# Side-chain replacements in a nanobody against a helix-turn-helix protein

A leucine on a helix near the target's C-terminus lay within reach of all three binding loops of the starting nanobody (VHH). The target was a helix-turn-helix protein from Alphaproteobacteria, or possibly one domain of it. No measurements enter this account; every structure and outcome was computed.

Target sequence: MLDVTAESHNQSETLDLNALSASSFLTRVQLAPVIGFSLQTLKRWAGEGKGPRITYLENRPRYQVSDVLDWIEEGRK

Starting nanobody: QLQLVESGGGLVQAGGSMRLSCAASRNFPMYLAGWHRQAPGKQRELVAKILLVLIQYADSVKGRFTISRDNTKNTVYLQMNSLKVEDTAVYYCAAYSSRDREFYWGQGTQVTVSS

The two are predicted to dock like this:
């Protein structure tokens, strides 16, 4: 899978890897493949108060990379 | 305190191959990590970056270099093939610590490609 980029996705979202940093924000569509879960799972977790911390910008859910990494690290405990 | 220890650098002839390693001093998952390089008189530039399953390469190395990660060893690798004189630089490893909310950098390893 290392030689496969996002070229197989027809999600109409473009992920700029040059802009990815700990402070960057991802949409659910962008995050789902990165952590290996479905968009539906992310939506369900949001309603259950689970999953990575969500930042609401103009009422739209966004996932900051640092918060995603914190969530992953918390799961290792 | 987290330390990143780089290894694998040295002298290689053009067209050759070399593998760099970057190991964390303790159990440290390298979810966001990468390699940068700095040639004499030039700015440090991104070579390759890994964020979870996403991988990015600088255009100048795409198809020749491969970044990989071994989570059981807390190590990130850079496999460099078809080396060119232009790849001569000090190569730096960087990794993000979510606990410290900071990037840590190795001290660098010299790669010299002779014609």
């Amino acid at each position: 899978m290392l030689d496969v980029t996002a070229e197989s996705h027809n999600q109409s979202e473009t992920l700029d890897l040059n802009a990815l940093s700990a402070s960057s924000f991802l949409t659910r569509v962008q995050l789902a493949p990165v952590i290996g879960f479905s968009l539906q799972t992310l939506k369900r977790w949001a309603g259950e108060g689970k999953g990575p911390r969500i930042t609401y910008l103009e009422n739209r859910p966004r996932y900051q990379v640092s918060d995603v990494l914190d969530w992953i690290e918390e799961g290792r405990k | 305190q987290l330390q990143l220890v780089e290894s694998g650098g040295g002298l290689v002839q053009a067209g050759g191959s070399m593998r760099l390693s970057c190991a964390a001093s303790r159990n440290f998952p390298m979810y966001l990590a990468g390699w940068h390089r700095q040639a004499p008189g030039k700015q440090r530039e991104l070579v390759a970056k890994i964020l979870l399953v996403l991988i990015q390469y600088a255009d100048s190395v795409k198809g020749r270099f491969t970044i990989s990660r071994d989570n059981t060893k807390n190590t990130v690798y850079l496999q460099m093939n078809s080396l060119k004189v232009e790849d001569t630089a000090v190569y730096y490893c960087a990794a993000y610590s979510s606990r410290d909310r900071e990037f840590y950098w190795g001290q660098g390893t010299q790669v010299t490609v002779s014609s």

Numbering runs sequentially along each chain, without an antibody scheme. That leucine, target L69, was met by binder Y31 and L32 in CDR1, L52 in CDR2, and Y96 and S98 in CDR3. CDR2 also covered the target's hydrophobic L15, L17, L20 and V34, while target D70 and R76 offered charged partners. Each design was compared with the best one so far, called the template, which was initially the starting nanobody.

## S98A

The CDR3 replacement S98A was predicted to be tolerated, with no clear change in affinity. Alanine rested against target L69 as serine had, suggesting that the hydroxyl contributed little. The template kept its serine.

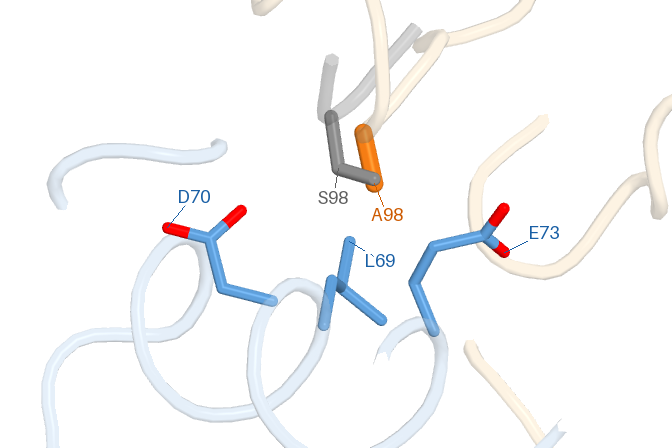
Binder S98A is shown near target L69, D70 and E73, with the old side chain gray, the new one orange and target residues blue. The close-ups each come from a single predicted structure, whose polar contacts are dashed; only those that persist from model to model count as bonds in the text.

## P29Q and Y96W

Predicted affinity was lower with P29Q in CDR1 and Y96W in CDR3. In the template, the proline lay against target R76 and the tyrosine against target A22 and L69. The variant could not be placed reliably and was set aside. Lost loop rigidity or the larger ring might have been responsible.

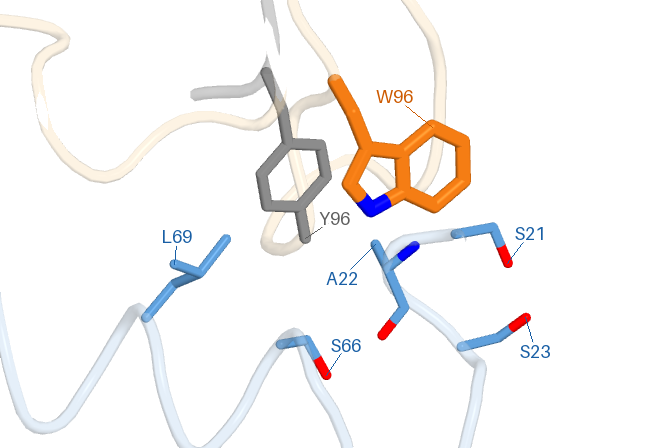
Y96W is overlaid on the template's pose, near target A22, S66 and L69.

## L51N and V53M

Together, the CDR2 replacements L51N and V53M were predicted to be damaging, and neither was kept. The leucine had contacted target L20 and the valine target V34, but the new contacts were uncertain. A polar amide may have suited this hydrophobic surface poorly, although the pair did not separate the two effects.

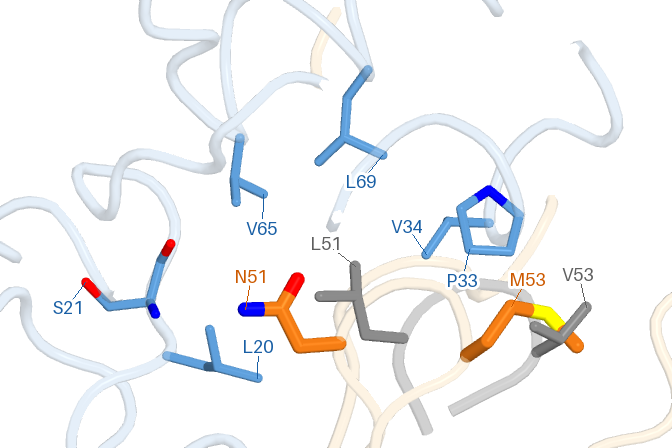
L51N and V53M appear with target L20, V34, V65 and L69.

## S98R

S98R lowered predicted affinity and was rejected. Serine had fitted against target L69, whereas the arginine variant had no dependable binding geometry. Despite the acidic target residues D70 and E73 nearby, the position may have lacked room for a long, positively charged side chain.

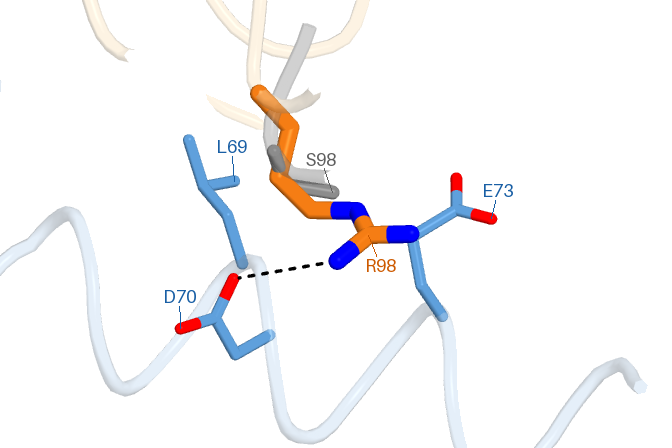
S98R is drawn beside target L69, D70 and E73.

## V53N and I55D

With V53N and I55D in CDR2, predicted affinity was much higher, and this design became the template. Valine had simply rested against target V34. Asparagine kept that contact and added hydrogen bonding to the V34 backbone through both its main chain and its side chain. Isoleucine had only grazed target L17, and aspartate found no consistent partner.

Elsewhere, binder L32 and H36 reached target L20 and binder L46 reached target A19, while binder K49 lost its hydrogen bond to the target L17 backbone. Backbone pairing may have anchored CDR2, but neither replacement could be credited alone.

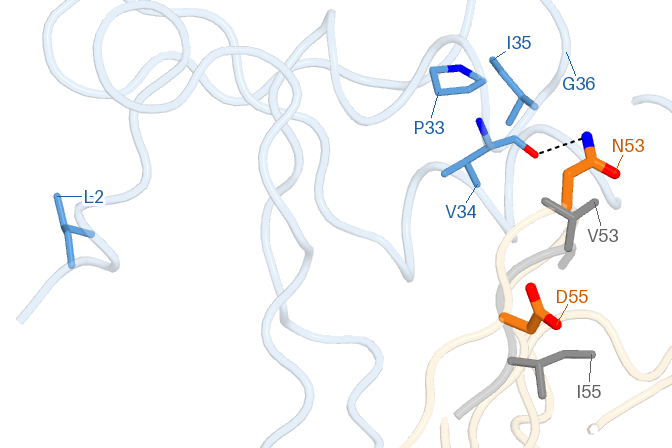
V53N and I55D are shown with target P33, V34, I35 and G36.

## F103E

F103E in CDR3 was predicted to be advantageous and joined the template. Phenylalanine had lain against target L20 and S21, while glutamate made no lasting contact. Binder Y31 gained contact with target L69, binder L32 shifted from target L20 to S21, and binder K49 hydrogen-bonded to the target L20 backbone. The recently gained contacts of binder H36 and L46 disappeared. Removing the ring may have let neighbouring residues settle differently, though the contacts gave no clear explanation.

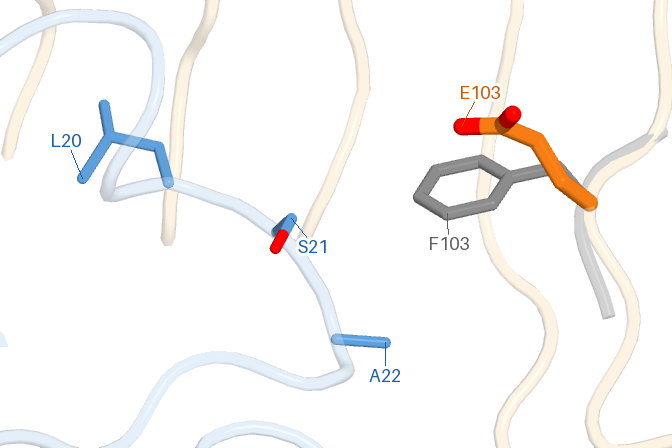
F103E appears beside target L20, S21 and A22.

## N53Y and Y96S

Combining N53Y with Y96S gave much lower predicted affinity, so the template stood. The pair removed the amide that bonded to the target V34 backbone and the ring that covered target A22 and L69. No reliable arrangement emerged, leaving crowding in CDR2 and lost packing in CDR3 as possible causes.

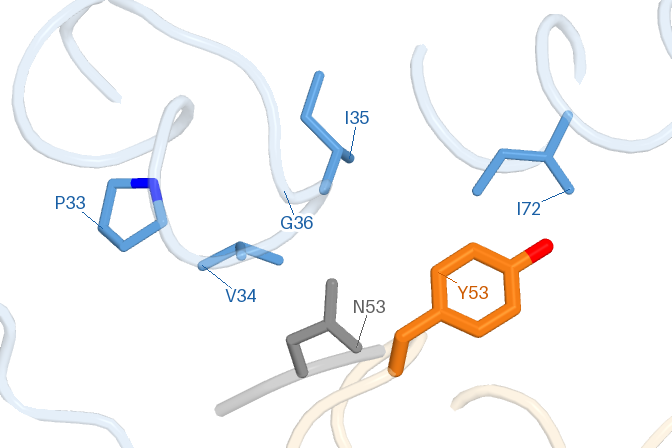
N53Y is shown among target V34, I35, G36 and I72.

## S98G

S98G was predicted to be damaging and was not retained. The contact between serine and target L69 gave way to a marginal approach to target D70. Glycine lacks the beta carbon shared by serine and alanine, so it may have sacrificed packing and loosened CDR3.

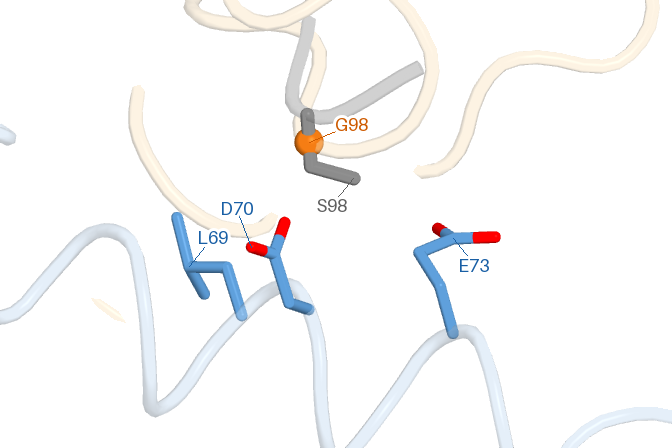
S98G is drawn with target L69, D70 and E73.

## L52H

Predicted affinity was far lower after L52H in CDR2. Leucine had bridged target V34, L69 and I72, a wholly aliphatic patch. The variant's placement was unresolved, but a flat, polar imidazole probably matched that patch poorly. Leucine stayed in the template.

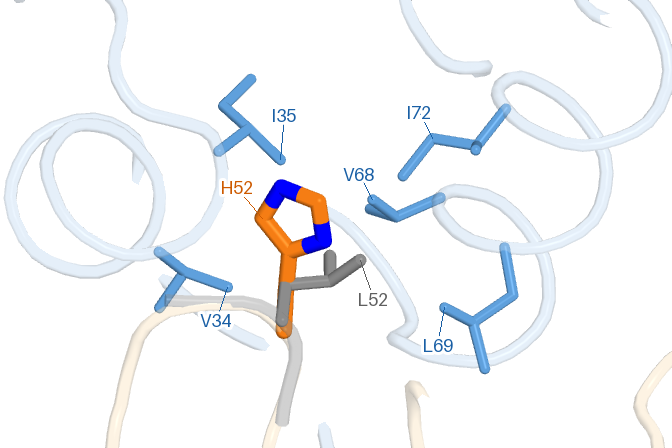
L52H is superimposed on the template's pose, near target V34, L69 and I72.

## Q56L and Y96L

The pairing of Q56L in CDR2 with Y96L in CDR3 was predicted to be severely damaging and was discarded. Glutamine had hydrogen-bonded to the target L15 backbone while touching L17 and L20, and tyrosine had covered target A22 and L69. Leucine offers neither an amide nor a broad ring. Either loss could have mattered, and the modelled complex was too uncertain to interpret.

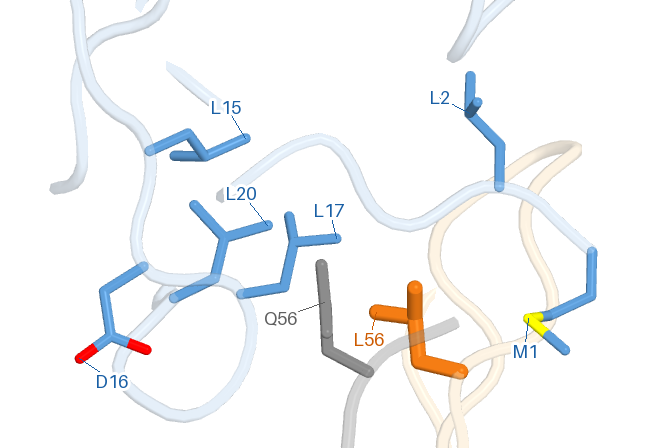
Q56L appears with target L15, D16, L17 and L20.

## L32M

L32M in CDR1 left predicted affinity about the same, and the template was unchanged. Methionine preserved contact with target A22 and L69 and exchanged S21 for V65. Binder Y31 and K49 gained hydrogen bonds to target E73 and the L17 backbone, respectively, while binder K49 and L51 lost some packing. These shifts may have offset one another.

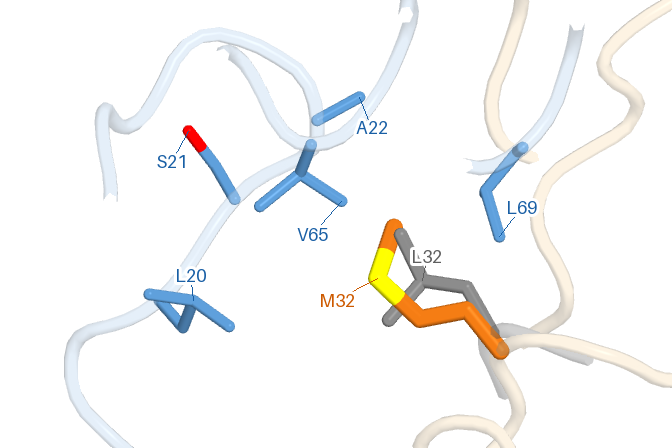
L32M is shown beside target S21, A22, V65 and L69.

## L51S

The CDR2 replacement L51S made predicted affinity much lower and was dropped. Leucine had nestled among target L20, V34 and V65, and with serine the binding mode became uncertain. A need for hydrophobic bulk here would explain this result and fit the earlier design containing L51N.

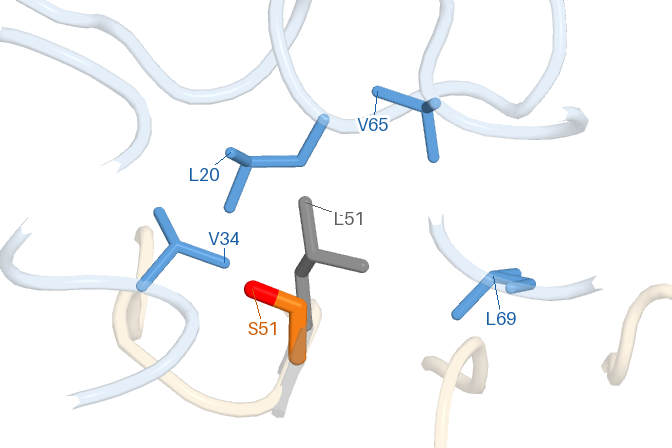
L51S is laid onto the template's pose, with target L20, V34, V65 and L69.

## N53M

N53M was predicted to be tolerated, without an advantage that would displace asparagine. Methionine retained the main-chain hydrogen bond with target V34, lost the side-chain one, and extended its contact to target I35 and G36. The amide thus appeared dispensable, perhaps because wider packing compensated. This also cast suspicion on L51N in the earlier pair with V53M, although the template had since changed.

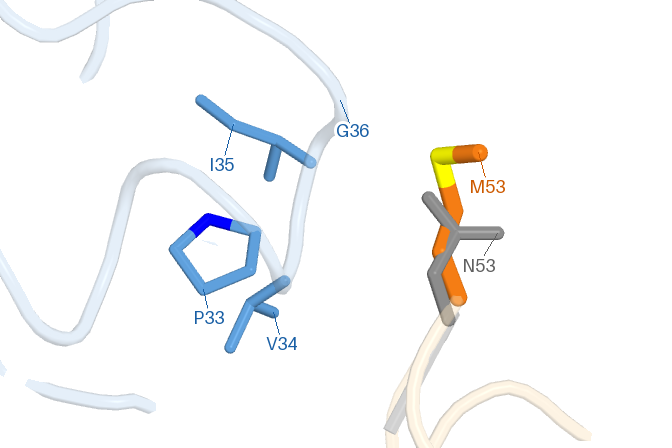
N53M is drawn alongside target P33, V34, I35 and G36.

## S98T

Predicted affinity was essentially unchanged by S98T, so serine remained. Threonine touched target D70 and E73 as well as L69. Binder Y31 gained packing and a hydrogen bond with target E73, while binder P29 lost contact with target R76. Like alanine, threonine seemed small enough to fit.

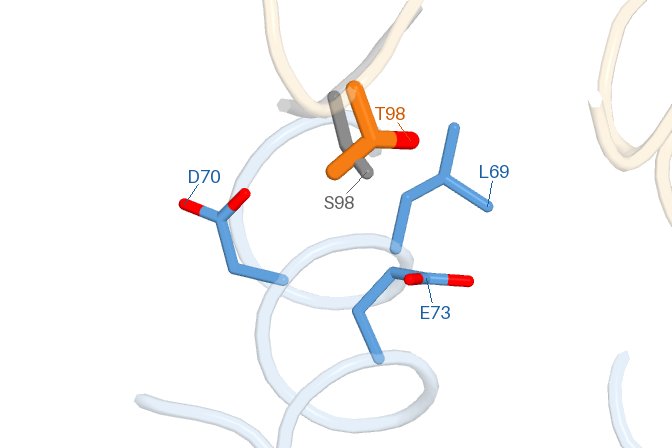
S98T appears near target L69, D70 and E73.

## K49L

In CDR2, K49L was predicted to be strongly damaging and was not adopted. Leucine still lay against target L17 and L20 but could not reproduce lysine's hydrogen bond to the L20 backbone. Binder L54 also lost contact with target L20, and binder Q56 with target L17 and L20. The lysine's amino group may have helped hold this target loop against CDR2.

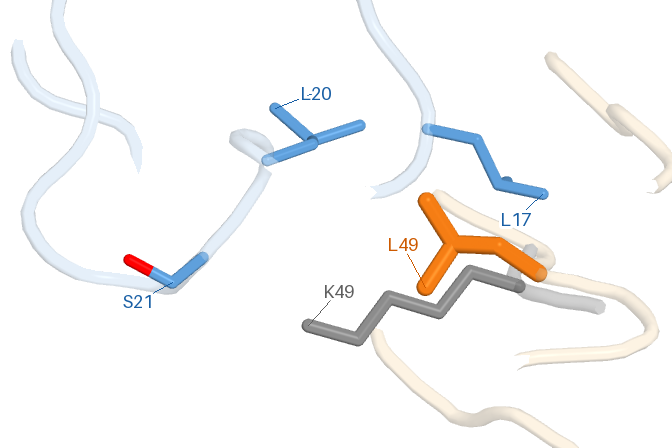
K49L is shown with target L17, L20 and S21.

## L32Y

The L32Y design had lower predicted affinity, and the template kept leucine. Tyrosine hydrogen-bonded to the target L20 backbone and touched V65 and L69, giving up S21 and A22. Among other shifts, binder K49 moved its hydrogen bond from target L20 to L17, and binder Y31 left target L69. The rigid phenol may have disturbed its neighbours in a way that flexible methionine did not.

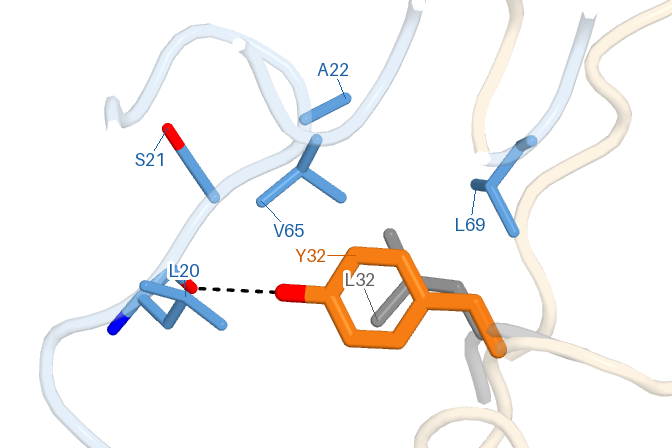
L32Y is drawn among target L20, S21, A22, V65 and L69.

## P29G and S98Y

P29G in CDR1 with S98Y in CDR3 gave far lower predicted affinity, and neither was carried forward. Proline had contacted target R76 and serine target L69, but their successors could not be positioned with confidence. Crowding by tyrosine would agree with S98R, although a more flexible CDR1 could also have contributed.

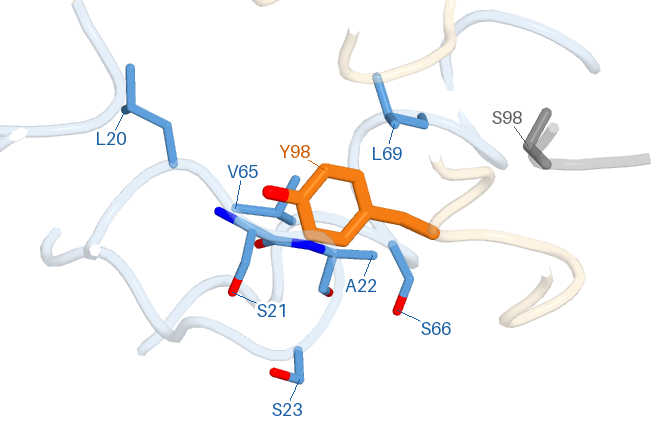
S98Y is overlaid on the template's pose, with target A22, V65, S66 and L69.

## V53N, I55D and F103E combined

The best design overall carried V53N, I55D and F103E. Its predicted affinity was much higher than that of the starting nanobody, and its interface was modelled with confidence.

Final nanobody: QLQLVESGGGLVQAGGSMRLSCAASRNFPMYLAGWHRQAPGKQRELVAKILLNLDQYADSVKGRFTISRDNTKNTVYLQMNSLKVEDTAVYYCAAYSSRDREEYWGQGTQVTVSS

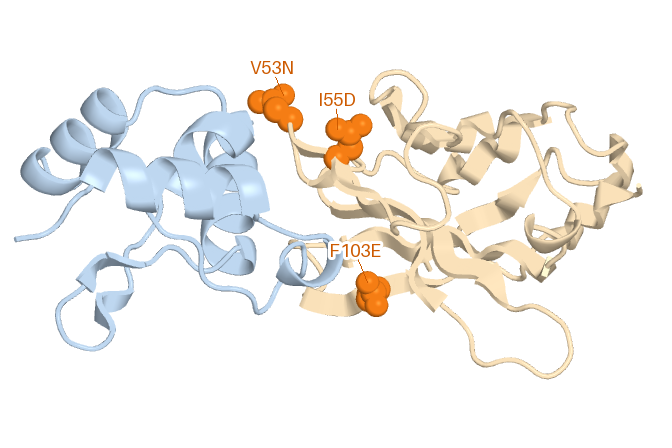
The whole final complex is shown with the target pale blue, the binder pale orange and the side chains that differ from the start as orange spheres.

The predictions favored a hydrophobic centre supported by hydrogen bonds to the target's backbone. Binder L51 and L52 supplied aliphatic bulk against target L20, V34, V65, L69 and I72, and binder K49 supplied a donor to the target L20 backbone. Binder position 53 accepted asparagine or methionine, both pairing through the main chain with target V34. Glutamate was preferred to phenylalanine at binder position 103, while the separate contribution of D55 remained unknown.

Around target L69, the predictions favored leucine or methionine at binder position 32 and a small side chain at 98, whether serine, alanine or threonine. Binder P29, Q56 and Y96 seemed worth preserving, though they were replaced only in paired designs. The salt bridges from binder R99 and R101 to target E73 and D70, respectively, went untested. The binder replacements to avoid, on these predictions, were polar residues at 51 or 52, loss of the donor at 49, tyrosine at 32, and glycine or a bulky residue at 98.